The target is a DUF4936 family protein from a Burkholderiales bacterium, and the sequence used here may be just one domain of it.

Target sequence: MNAPSYFVWYRLAGDACEARSAVTAMMLDVAIDCGVVGRLMKRADDPSTWMEVYEAVDDPDAFEHALAEALARHGTADYADGGRHVERFVACGALDGE

The binder is a nanobody (VHH) of 122 residues, numbered sequentially along the chain rather than by an antibody convention.

Starting nanobody: QVQLQESGGGLVQAGDSLRLSCTTSGSTLDRYNMGWFRQAPGEEREFGASITSDGSTNYADSVKGRFTISRDNAKNTVYLQMNSLKAEDTAVYYCAARDPSVGPPPGESVYWGQGTQVTVSS

This is the structural model for those sequences.
């Protein structure tokens, strides 16, 4: 099964400590509701760009619902200048030869 | 508001089993998604397992196959059965409750218990 991973990036708007608190609370809701554990990262050469990473999501519909509810609950979108950019990836497979 | 109390922690040896309990009061368990988290000294609190109000279970990879979460709504209790314990499982274990039916309130996410210590010696 080729479970998708979700990479959500944005440029930070507002206070970084408040944003981190909001994202952490959002990730907690998602972990309890569907078992998907997020990681928060920042771009190494531009620390005002953040990325949330949710790997190998077995039930994408449950995850997307849980994330949308948590986002609304914690107002996390307010910290994403220009919006949250979502990329969805699956593994390339083990045996492409390279 | 719901209040949570963990019990069943203690000192055990590697390979032992231990069963944690989390009892709810102030509200009935049946509406909540419940979770167990753990925090080792100097580390961030990490997800261990969850069970939704409808009974679906989720596990962190580090405990999958060794830990089992269950709920008994009639007793307002959630359990974490921990088998094949390892030194790495040493932590304070926290019960968490989230009401998935409540809309977004400012500033509040999850209800927490006070934690119970589990120590696994080799």
């Amino acid at each position: 099964m080729n479970a998708p991973s979700y990479f959500v990036w944005y440029r930070l708007a507002g206070d970084a400590c408040e944003a981190r608190s909001a994202v952490t609370a959002m990730m907690l809701d998602v972990a309890i509701d569907c078992g998907v554990v997020g990681r928060l990262m920042k771009r190494a050469d531009d620390p005002s760009t953040w990325m949330e990473v949710y790997e190998a999501v077995d039930d994408p519909d449950a995850f997307e619902h849980a994330l949308a509810e948590a986002l609304a609950r914690h107002g996390t979108a307010d910290y994403a200048d220009g919006g949250r950019h979502v990329e969805r990836f699956v593994a390339c497979g083990a045996l492409d030869g390279e | 508001q719901v209040q949570l109390q963990e019990s069943g922690g203690g000192l055990v040896q590697a390979g032992d089993s231990l069963r944690l309990s989390c009892t709810t009061s102030g509200s009935t368990l049946d509406r909540y998604n419940m979770g167990w988290f753990r925090q080792a000294p100097g580390e961030e609190r990490e997800f261990g397992a969850s069970i939704t109000s409808d009974g679906s279970t989720n596990y962190a990879d580090s405990v999958k196959g060794r830990f089992t979460i269950s709920r008994d709504n009639a007793k307002n209790t959630v359990y974490l059965q921990m088998n094949s314990l390892k030194a790495e499982d040493t932590a304070v274990y926290y019960c968490a409750a989230r009401d998935p039916s409540v809309g977004p309130p400012p500033g509040e996410s999850v209800y927490w218990g006070q934690g119970t210590q589990v120590t696994v010696s080799s």

The site centres on a target helix carrying hydrophobic Leu28, Ala31 and Ile32 alongside acidic Asp29 and Asp33. A loop with Cys34, Gly35 and Val37 follows, and another helical stretch supplies Arg73 and nearby residues. All structures and binding changes here come from computer prediction, not from experiment. Each variant is built from, and compared with, the best design so far, called the incumbent.

## Variant 1: R98F

R98F, in CDR3, makes a far poorer predicted binder. In the starting nanobody, Arg98 lies against the target's Asp29 and Asp33 and forms salt bridges with both, although it also sits near the like-charged Arg73. With phenylalanine, the prediction finds no reliable way to dock the nanobody. An uncharged ring cannot pair with carboxylates, and losing that attraction probably outweighs any relief from repulsion.

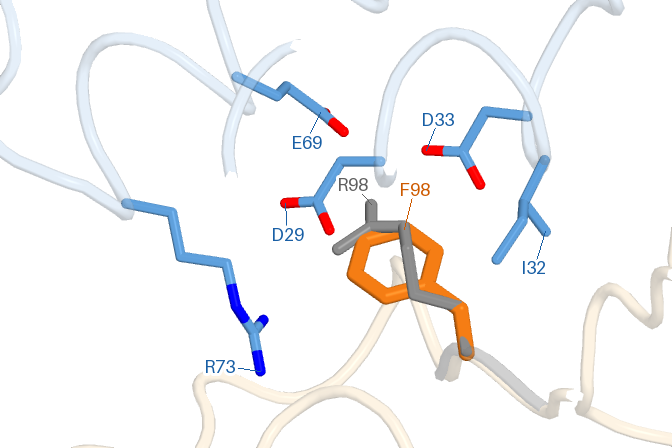
R98F laid onto the earlier design's pose near target Asp29, Asp33 and Arg73, with the old side chain gray, the new one orange and target residues blue. Here and below, any dashes link polar atoms that lie close in one sampled model; a bond that most other predictions lack is treated as absent in the text.

## Variant 2: R98K and S109I

Combining R98K with S109I puts the variant far behind in the prediction, with no dependable pose. Lysine keeps the positive charge but lacks arginine's broad, forked tip, which suits bridging neighbouring aspartates. Isoleucine removes the hydroxyl of CDR3 Ser109, a residue that hydrogen bonds to the target's Asp29. Either could be responsible, so lysine alone remains untested.

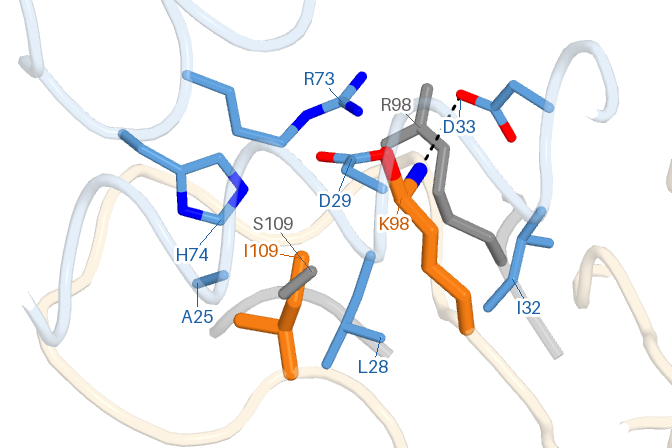
R98K and S109I, with target residues including Asp29, Asp33 and Arg73.

## Variant 3: R98Y and P104A

The variant with R98Y and P104A is a much poorer predicted binder. Tyrosine can donate a hydrogen bond but offers the target's aspartates no charge. Alanine replaces a proline that stiffens CDR3 and rests against the target's Arg73. No convincing complex emerges, and the two effects cannot be separated.

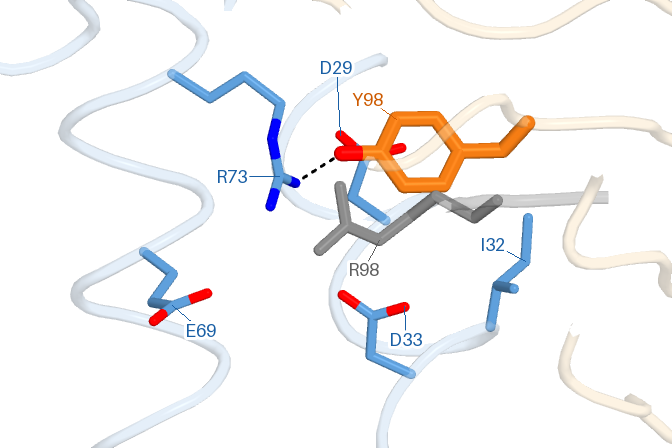
R98Y, shown with target Asp29, Ile32, Asp33, Glu69 and Arg73.

## Variant 4: S50P

S50P, in CDR2, comes out far behind in the prediction. Ser50 packs against the target's Ile32 and hydrogen bonds to its backbone. Proline cannot donate that bond, and it settles against Ala31, Gly35 and Val37 in a shifted pose.

The shift creates contacts, including binder Phe37 with target Ala31 and binder Asn58 with the Gly35 backbone. However, binder Asn33 loses its hydrogen bond to target Asp33, Phe47 leaves Gly35, and Arg98 stops packing against Asp29. The new contacts appear not to repay the disruption of the original fit.

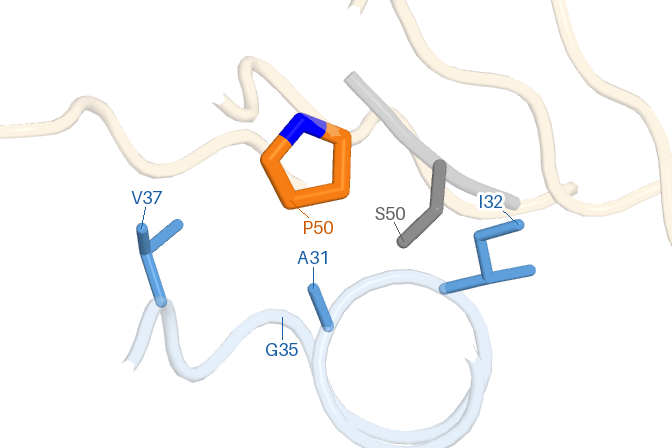
S50P beside target Ala31, Ile32, Gly35 and Val37.

## Variant 5: S50L, N58D and S109L

Together, S50L, N58D and S109L yield a far poorer predicted binder that cannot be placed with confidence. The leucines replace small polar side chains with larger hydrophobic ones, where the serines bond to the target's Ile32 backbone and Asp29. Aspartate adds a charge where CDR2 Asn58 meets the target's Cys34 and Gly35. This variant alone cannot show which substitution matters.

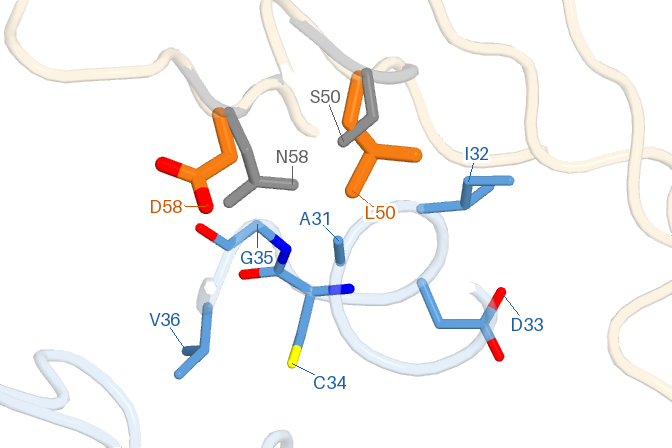
S50L and N58D laid onto the earlier design's pose, with the target stretch from Ala31 to Val36.

## Variant 6: N58D

On its own, N58D comes out about level in the prediction, and the starting design remains the incumbent. Aspartate is nearly the same shape as asparagine and still rests on the target's Cys34 and Gly35. The binder's Ser50 loses its hydrogen bond to the Ile32 backbone at no evident cost, so that bond alone probably does not explain S50P. The result also suggests that variant 5 suffered from one or both leucines, or from the combination.

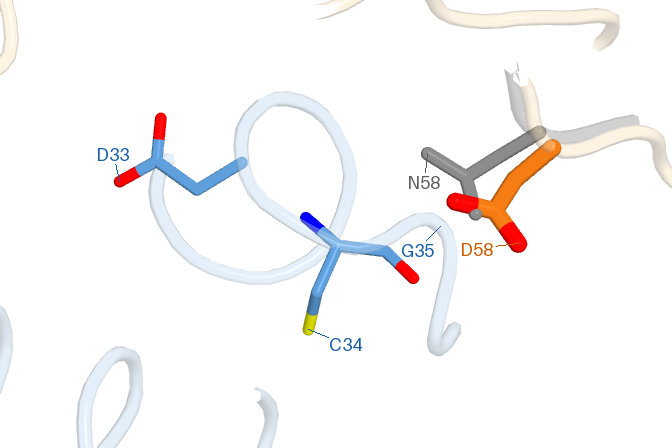
N58D next to target Asp33, Cys34 and Gly35.

## Variant 7: N33Y

With N33Y, in CDR1, the nanobody falls far behind in the prediction. The binder's Asn33 hydrogen bonds to the target's Asp33, whereas the tyrosine variant has no trustworthy pose. Tyrosine can also donate a hydrogen bond, but its hydroxyl sits at the end of a bulky ring, probably too far out for this partner.

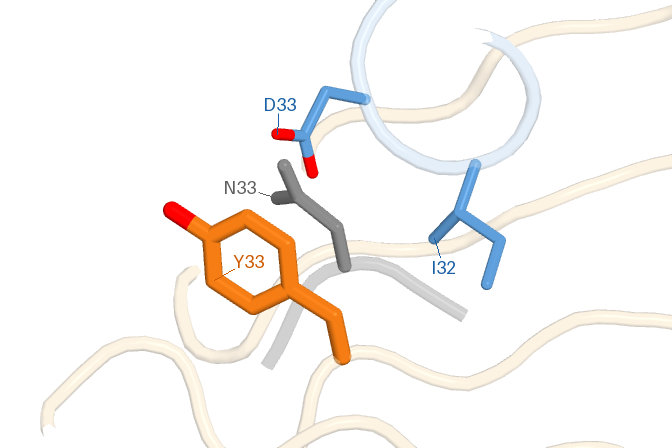
N33Y with target Ile32 and Asp33.

## Variant 8: S109E

S109E is a poorer predicted binder, though the setback is smaller than with N33Y. The hydrogen bond from Ser109 to the target's Asp29 disappears, and glutamate only grazes Arg73. A likely reason is that a small donor has given way to a longer, negative side chain near an aspartate, with no salt bridge to compensate.

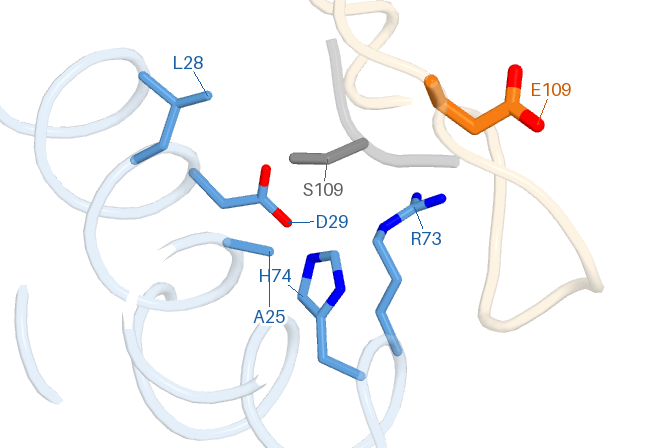
S109E among target residues including Asp29, Arg73 and His74.

## Variant 9: N33P, R98F and G103A

The prediction places the combination of N33P, R98F and G103A far behind, without a credible pose. Proline removes the amide that bonds to the target's Asp33, and phenylalanine removes the salt bridges. Gly103, in CDR3, only brushes the target's Arg73. Since R98F alone already causes a similar collapse, little can be learned about the other two substitutions.

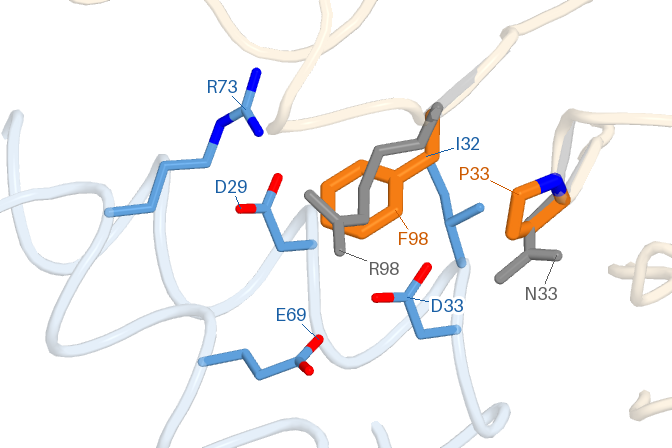
R98F and N33P laid onto the earlier design's pose, near target Asp29, Ile32, Asp33 and Arg73.

## Variant 10: R98Y, P105W and S109G

R98Y, P105W and S109G produce a much poorer predicted binder, again with no settled docking. Both Arg98 and Ser109 lose the groups that engage the target's Asp29, which plausibly leaves that charge unsatisfied. Pro105 makes no consistent target contact, although tryptophan could reshape CDR3. The share of each is unknown.

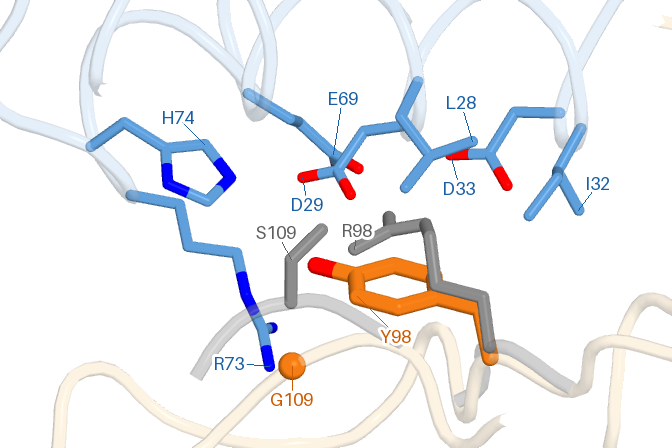
R98Y and S109G laid onto the earlier design's pose, with target residues including Asp29, Asp33, Arg73 and His74.

## Variant 11: D54S and G103T

D54S with G103T comes out ahead in the prediction and becomes the incumbent, so both are carried forward. Position 54, in CDR2, has no steady contact with the target before or after, and Thr103 skims the target's Arg73 just as glycine did. The contacts therefore do not explain the gain. Removing a negative charge might help near an acidic site, or threonine might restrain CDR3, but neither idea is tested separately.

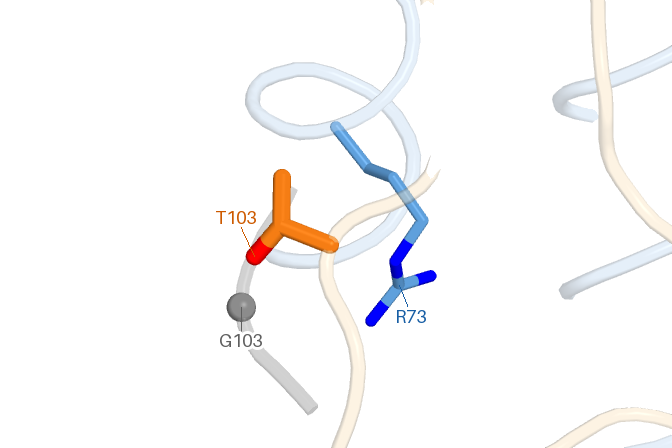
G103T and target Arg73.

## Variant 12: N58S and R98G

Adding N58S and R98G gives a far poorer predicted binder than the new incumbent, and its placement is uncertain. Serine offers less surface to the target's Cys34 and Gly35. Glycine deletes the side chain of Arg98, which in the incumbent packs on Asp29 and Ile32 and pairs with both aspartates. The earlier variants make the arginine the likelier cause, though it is not isolated here.

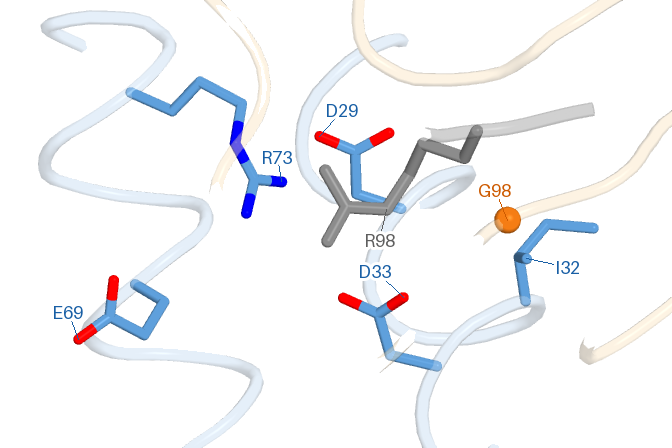
R98G, drawn with target Asp29, Ile32, Asp33, Glu69 and Arg73.

## Variant 13: N33E

N33E leaves the nanobody far behind in the prediction, with no reliable complex. An amide that hydrogen bonds to the target's Asp33 becomes a longer carboxylate, which would be expected to repel it. Taken with N33Y, this suggests that binder position 33 needs a compact, neutral donor.

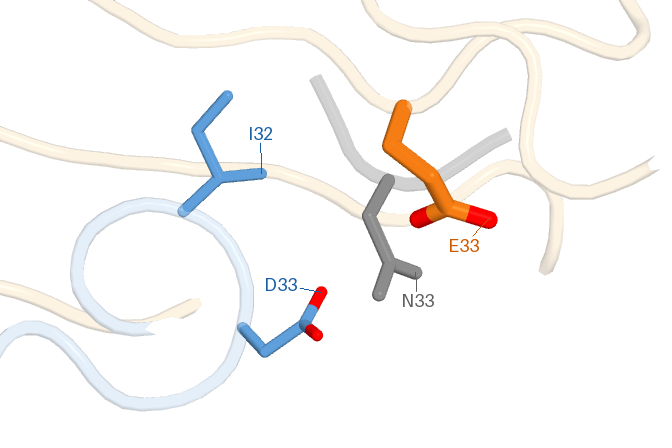
N33E beside target Ile32 and Asp33.

## Variant 14: P100L

P100L, in CDR3, is a better predicted binder and takes over as the incumbent. Pro100 makes only glancing contact with the target's Arg73, and leucine makes no consistent contact at all. Nearby, the binder's Arg98 gains packing against Asp33 and gives up its salt bridge to Asp29. Releasing the proline's backbone constraint may let the loop settle differently, but the contacts offer no clear explanation. They do show that the salt bridge to Asp29 is dispensable in this design.

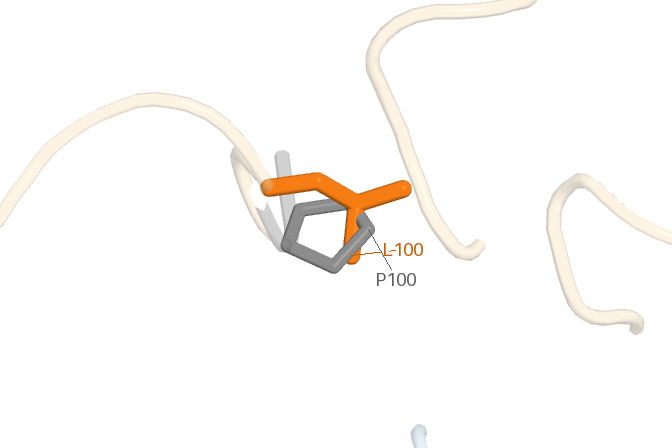
P100L, with no target residue close enough to be drawn.

## Variant 15: M34I, S56T and N58Y

The variant carrying M34I, S56T and N58Y comes out ahead in the prediction, and all three pass into the new incumbent. Binder position 34, in CDR1, still only grazes the target's Ile32, and position 56, in CDR2, still lacks a steady contact. Tyr58 keeps asparagine's contacts with Cys34 and Gly35 and extends to Asp33.

In CDR3, Pro106 now packs against the target's Arg73 and His74, while Pro104 leaves Arg73. The broader reach of tyrosine is a plausible contributor, but the gain belongs to the three substitutions together.

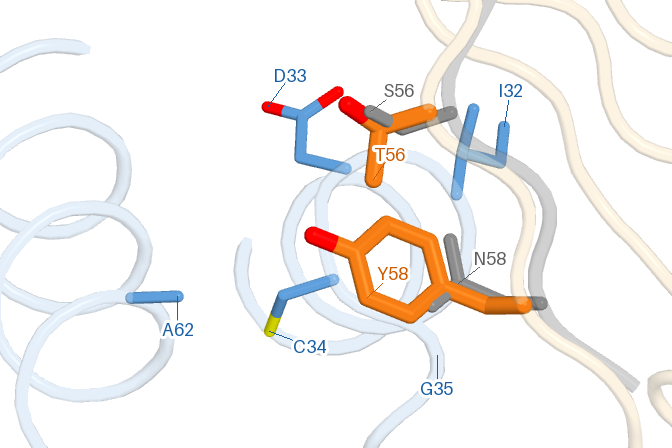
N58Y and S56T, with target residues including Asp33, Cys34 and Gly35.

## Variant 16: Y58L

Y58L makes a poorer predicted binder, so tyrosine stays. Leucine still covers the target's Cys34 and Gly35 but no longer reaches Asp33. Farther away, binder Val102 loses its packing on Arg73, and Pro106 loses Arg73 and His74. This single substitution shows that the prediction prefers tyrosine to leucine here, perhaps because the longer, flat ring covers more of the helix end and steadies the whole pose.

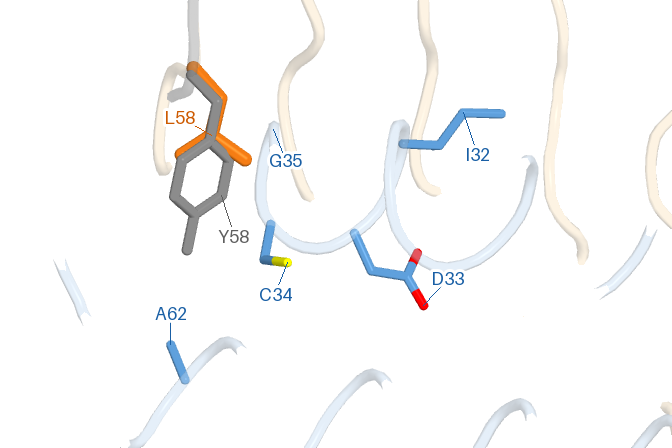
Y58L near target Ile32, Asp33, Cys34 and Gly35.

## The final design

The best design overall is variant 15, which carries M34I, D54S, S56T, N58Y, P100L and G103T. It is a far better predicted binder than the starting nanobody, and its interface is modelled with confidence.

Final nanobody: QVQLQESGGGLVQAGDSLRLSCTTSGSTLDRYNIGWFRQAPGEEREFGASITSSGTTYYADSVKGRFTISRDNAKNTVYLQMNSLKAEDTAVYYCAARDLSVTPPPGESVYWGQGTQVTVSS

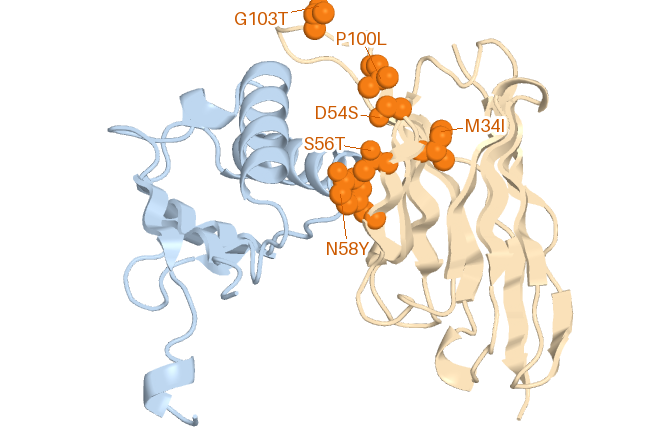
The whole final complex, with the target pale blue, the binder pale orange and side chains that differ from the start as orange spheres.

## What this target wants from a binder

The predictions favor a binder that complements the target's acidic helix. Arginine at binder position 98 pairs with Asp33 and packs against Asp29 and Ile32. Compact, neutral donors suit the neighbouring positions, with Asn33 bonding to target Asp33, Ser50 to the Ile32 backbone, and Ser109 to Asp29 and His74.

Hydrophobic side chains complete the modelled interface. Binder Phe37, Val110 and Trp112 cover target Leu28, with the first two also meeting Ile32, while Phe47 lies over Ala31, Gly35 and Val37. Binder Val102 and Pro106 rest against Arg73, and Pro106 also touches His74. None of these was substituted, so their importance is inferred from contacts alone.

The predictions favor tyrosine over leucine at position 58 and leucine over proline at position 100, and they leave room for gains at positions with little direct contact. They disfavor replacing Arg98, introducing glutamate at 33 or 109, placing a bulky ring at 33, and putting proline at 50.